Student: An exposed methionine sits in the middle of the site on this target, a SLOG family protein from an unclassified Ruminococcus.

The target sequence is: MQEKNGSMSEVRIIVMGSRDFKYYAVISKTLDNFISKLPADKKVVLVSGTCPGADMYGERYAYEHDIEVREFPVEKEVHGPTAVKVRNNRMANYATADGAMGVLFAFWNGKSSGTRDMLKKAKEHGMVVHKYIVE

The starting minibinder is: MTDEALEEPARAFRELYERHGSYESFADAVEDYFDRHGGDDDELRAAFDALVELAMELSLEARRSASGGSRSSARRFFRALMRRGARYVRR

Tutor: Binder helices 3 and 4 face that methionine, target M56. Every structure and binding effect we discuss is a prediction, and none is measured.

Student: Take S59A with R63Y. Binder S59 touches target P52 and M56, while R63 lies against target P52 and R19.

Tutor: Predicted affinity increases, so this mutant becomes the reference. Alanine keeps serine's contacts, and tyrosine keeps arginine's while hydrogen bonding to target R19. Removing repulsion between two arginines probably helps, though either swap could contribute.

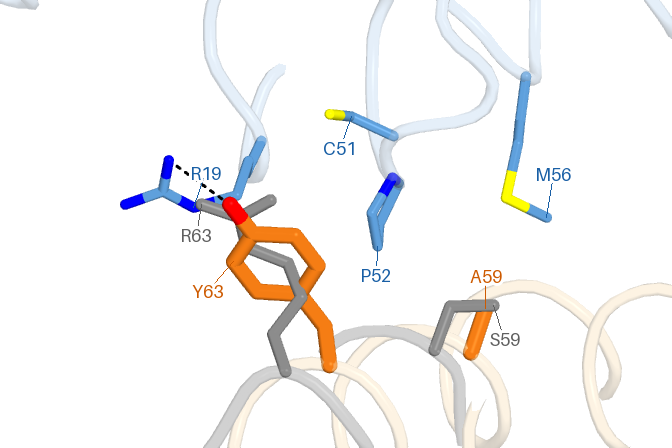
S59A and R63Y near target R19, P52 and M56, with old side chains gray, new ones orange and target residues blue. These views use one predicted model apiece and draw its polar contacts as dashes; a bond that most other predictions lack is treated as absent in the text.

Student: What about D49E with R79I? Binder D49 forms a salt bridge with target R60, and R79 with target E71.

Tutor: The pair is expected to hurt. Glutamate preserves its bridge, but isoleucine gives up the other to touch target T50, M56 and E59. The lost charge pairing may outweigh that packing.

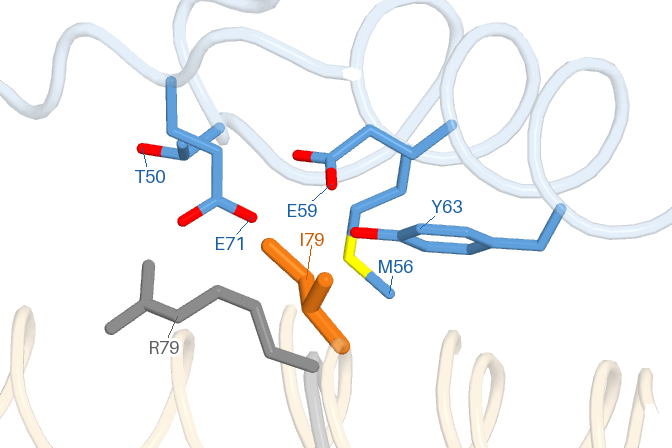
R79I near target T50, M56, E59 and E71, with the old binder laid onto the new pose.

Student: And R45A with A59Y? Binder R45 pairs with target E64 near R60, and A59 rests on target P52 and M56.

Tutor: This mutant is inferior by the score. Tyrosine adds target C51 and T50, hydrogen bonding to the latter's backbone, but alanine makes no lasting contact. Binder R75 and F78 also lose target E59, so the ring may crowd its neighbors.

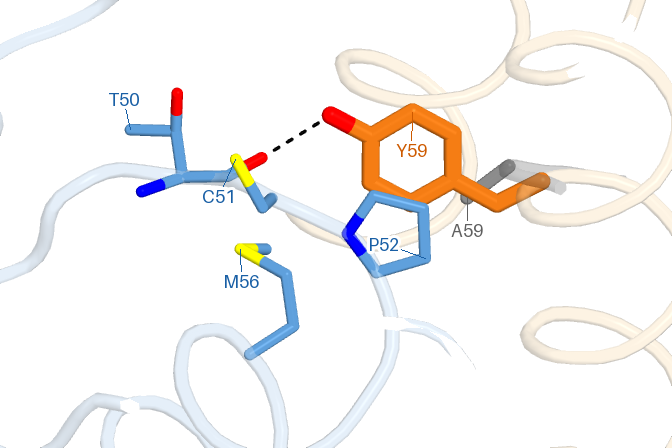
A59Y beside target T50, C51, P52 and M56.

Student: Suppose R45Y and D49Q replace the residues bridging to target E64 and R60.

Tutor: Predicted affinity decreases sharply. Tyrosine hydrogen bonds to both, and glutamine to target R60. Neutral partners seem to be poor substitutes for two salt bridges.

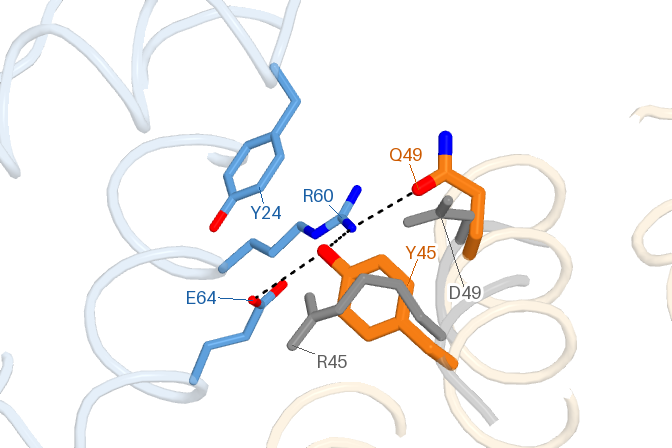
R45Y and D49Q beside target R60 and E64.

Student: How about M82L with R91K? Binder M82 leans on target Y63, and R91 only grazes target E64.

Tutor: They are computed to be unfavorable. Leucine touches target R60 and Y63, and lysine remains peripheral. Binder R75 loses its bridge to target E59, which may matter, but the local contacts explain little.

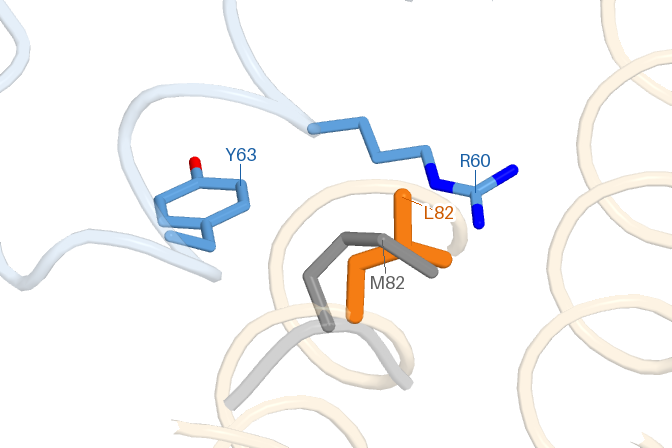
M82L beside target R60 and Y63.

Student: Consider V52I with A59K. Binder V52 meets target Y57 and R60, and A59 meets target P52 and M56.

Tutor: That is much less likely to bind, by the model. Isoleucine retains only target R60. Lysine bridges to target E59 and E71, but the pose shifts and binder Y63 leaves target R19. Position 59 may suit only small residues.

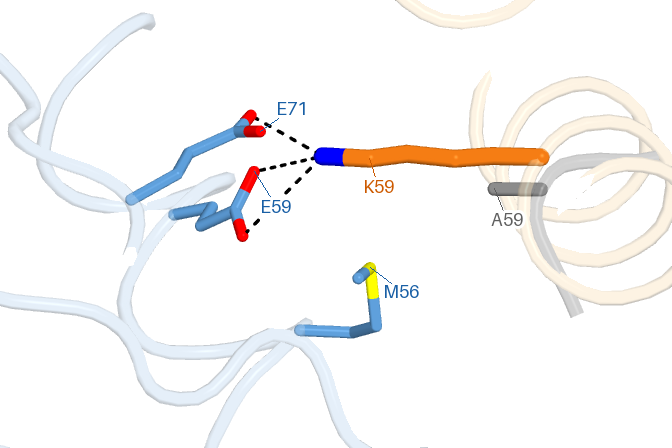
A59K near target M56, E59 and E71, with the old binder laid onto the new pose.

Student: What if E53Y accompanies R79I? Binder E53 hydrogen bonds to target Y57, and R79 pairs with target E71.

Tutor: Predicted affinity decreases. Tyrosine finds no steady partner, and isoleucine just brushes target E59, Y63 and E71. Losing both polar links is a plausible cause.

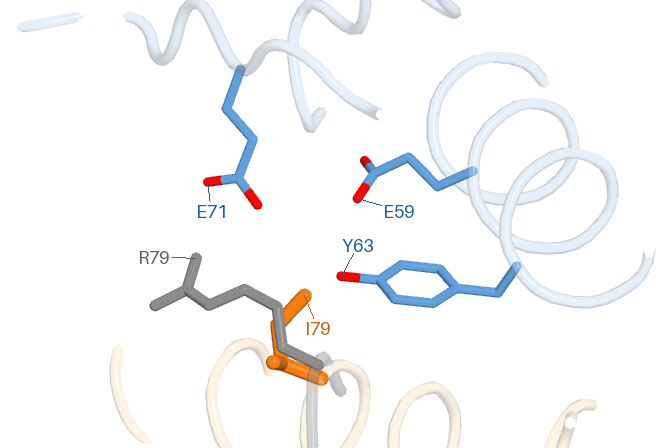
R79I near target E59, Y63 and E71.

Student: Take Y63R with F78M. Binder Y63 contacts target R19 and P52, while F78 covers target M56 and E59.

Tutor: These are expected to hurt badly. Arginine again puts positive charge beside target R19, and methionine scarcely reaches target M56. Repulsion and lost packing probably combine.

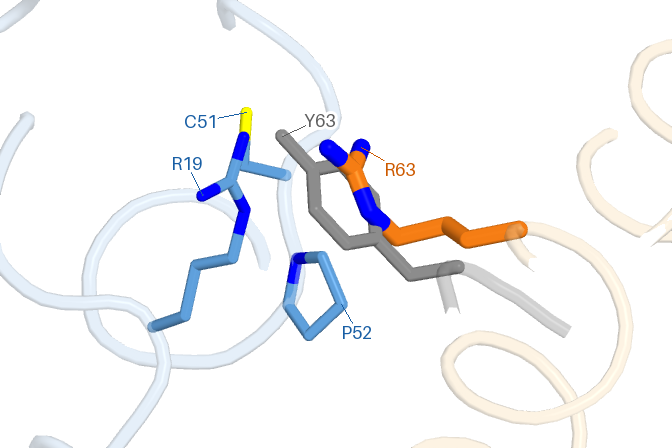
Y63R beside target R19, C51 and P52.

Student: And R45M with V52R? Binder R45 bridges to target E64, and V52 sits against target Y57 and R60.

Tutor: The mutant is far inferior by the score. Its placement is too uncertain to read contacts from. Losing a bridge while bringing positive charge toward target R60 could be responsible.

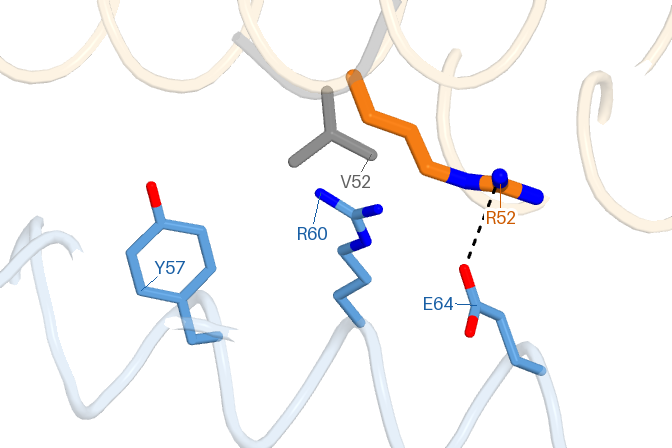
V52R with target Y57, R60 and E64.

Student: What about R75Y with F78H? Binder R75 touches target T50 and bridges to E59 and E71, while F78 lies on target M56 and E59.

Tutor: The computed effect is strongly unfavorable. Tyrosine keeps only target T50, and histidine has no stable contact. This patch appears to prefer a positive charge beside a nonpolar ring.

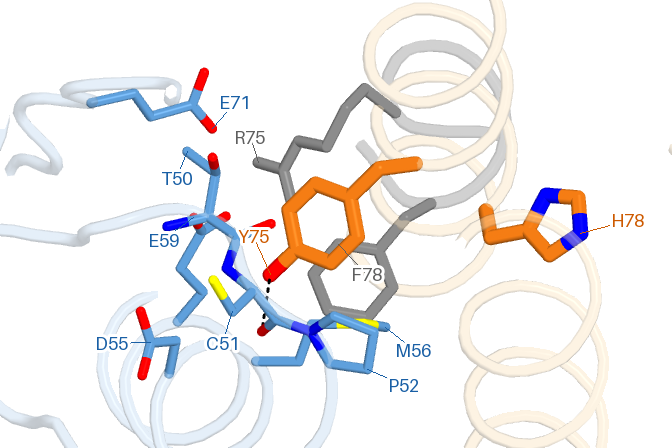
R75Y and F78H near target T50, M56, E59 and E71.

Student: Consider F48R with A55P. Binder F48 lies across target R60 and E64, and A55 skims target M56.

Tutor: Binding is far less likely, by the model, and no reliable pose emerges. Arginine may repel target R60, and proline may disrupt binder helix 3.

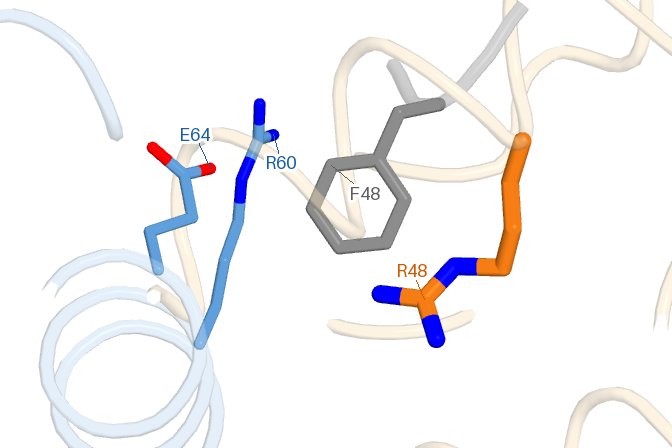
F48R near target R60 and E64, with the mutant laid onto the earlier design's pose.

Student: Suppose Y63R comes with F78R, replacing the rings on target R19 and P52 and on target M56 and E59.

Tutor: Predicted affinity decreases steeply. Binder R63 still touches target P52 but faces the like charge of R19, while R78 hardly meets target T50 and M56. Again, losing either ring could be responsible.

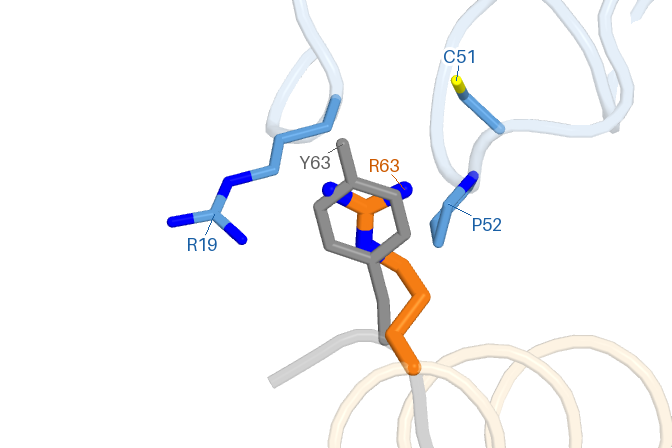
Y63R near target R19, C51 and P52.

Student: How about A47L with R76D? Neither binder residue consistently touches the target.

Tutor: They are expected to hurt considerably. The replacements make no steady contact either, yet binder R75 loses both bridges. Aspartate might distract that neighbor or weaken the helix, but direct contacts leave the result unexplained.

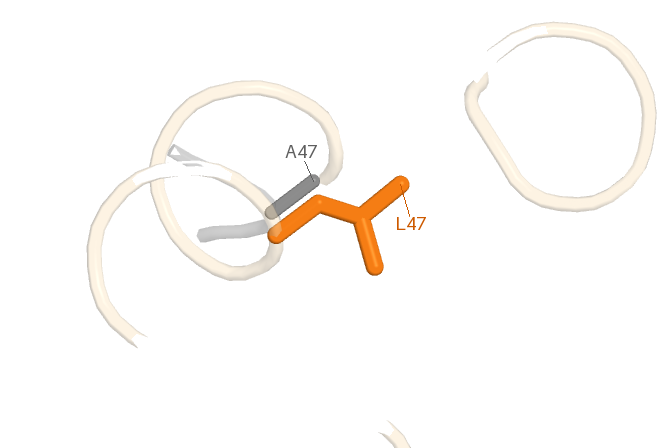
A47L, with no target residue close enough to draw.

Student: Take D49Y with M56I. Binder D49 pairs with target R60, and binder M56 spans target P52, G53, M56 and Y57.

Tutor: That is computed to be very unfavorable. Tyrosine merely rests on target R60, and isoleucine loses target P52 and G53. The branched side chain probably lacks methionine's reach, though the missing bridge may matter too.

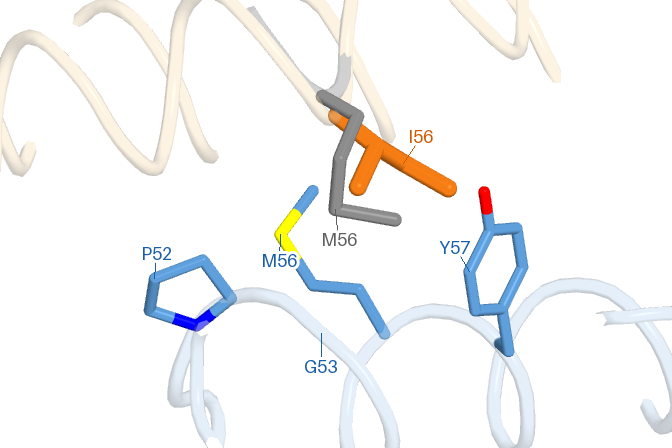
M56I beside target P52, G53, M56 and Y57.

Student: And G69E with R83M? Binder G69 has no regular target partner, and R83 grazes target Y63.

Tutor: This mutant is superior by the score and becomes the reference. Methionine settles against target Y63, plausibly a good nonpolar match for the ring. Glutamate makes no steady contact but might stabilize helix 4, so the credit is uncertain.

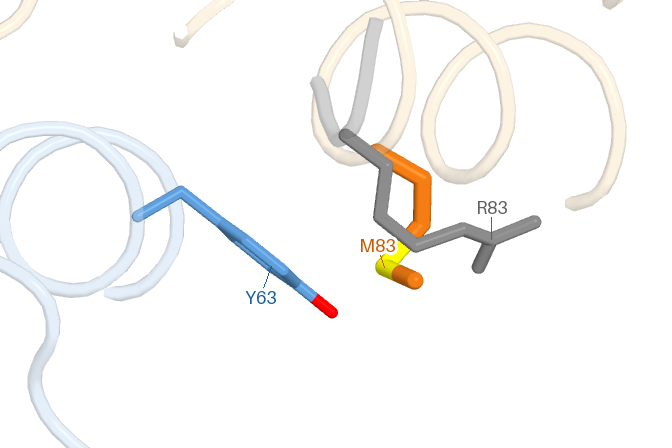
R83M beside target Y63.

Student: What about D49Q with M56L? Binder D49 still bridges to target R60, and binder M56 still covers target P52, G53, M56 and Y57.

Tutor: Predicted affinity decreases greatly. Glutamine offers target R60 only a hydrogen bond. Leucine, like isoleucine, misses target P52 and G53, suggesting that length matters, although a bridge is again lost alongside.

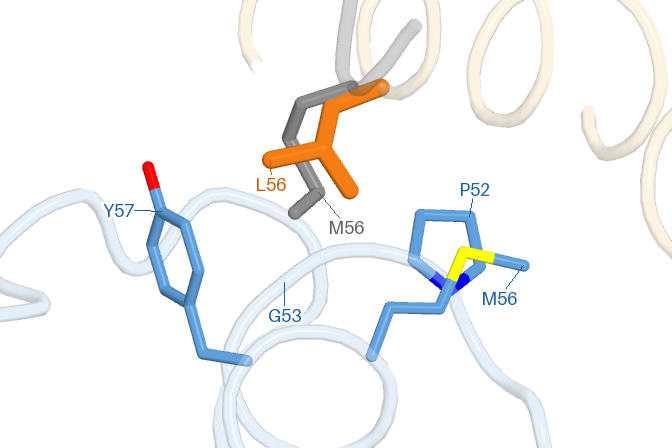
M56L beside target P52, G53, M56 and Y57.

Student: Consider R75A with M82Y. Binder R75 contacts target T50, E59 and E71, while M82 touches target R60 and Y63.

Tutor: The pair is much less likely to bind, by the model. Tyrosine keeps methionine's contacts and hydrogen bonds to target E64, but alanine retains only target T50. Losing both salt bridges probably dominates.

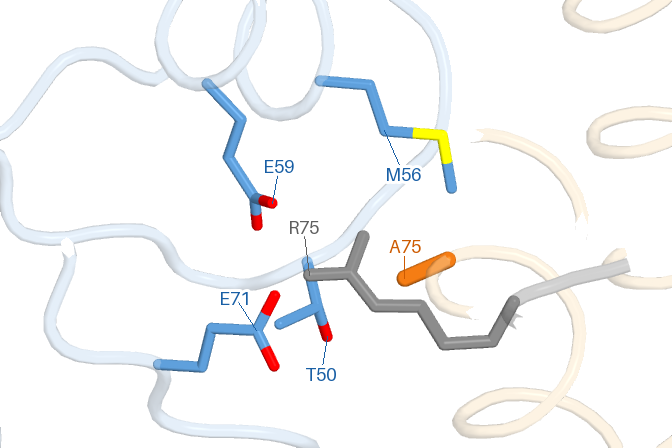
R75A near target T50, M56, E59 and E71.

Student: Which design comes out best?

Tutor: The one carrying S59A, R63Y, G69E and R83M. It is far superior to the start by the score, and its interface is confidently predicted.

Its sequence is: MTDEALEEPARAFRELYERHGSYESFADAVEDYFDRHGGDDDELRAAFDALVELAMELALEAYRSASGESRSSARRFFRALMMRGARYVRR

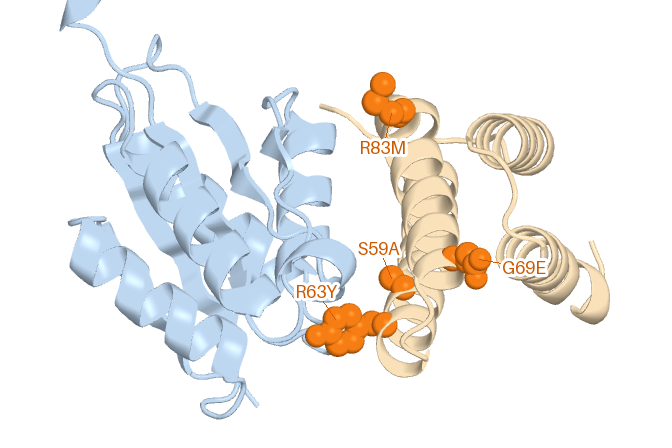
The final complex, with the target pale blue, the binder pale orange and side chains that differ from the start as orange spheres.

Student: What does this target want from a binder?

Tutor: Swaps come in pairs, so individual preferences are inferences. The predictions favor a nonpolar center, with flexible binder M56 reaching target P52 and G53, small A59 nearby, and aromatic F78 on target M56. They favor binder Y63 beside target R19, F48 and V52 against target R60, and methionines at 82 and 83 on target Y63.

Around that center, they favor complementary charges: binder D49 for target R60, R45 for target E64, R75 for target E59 and E71, and R79 for target E71. Binder E53 adds a hydrogen bond to target Y57. They disfavor positive charge near target R19 or R60, bulk at binder 59, branching at binder 56, proline within helix 3, and trading salt bridges for neutral contacts.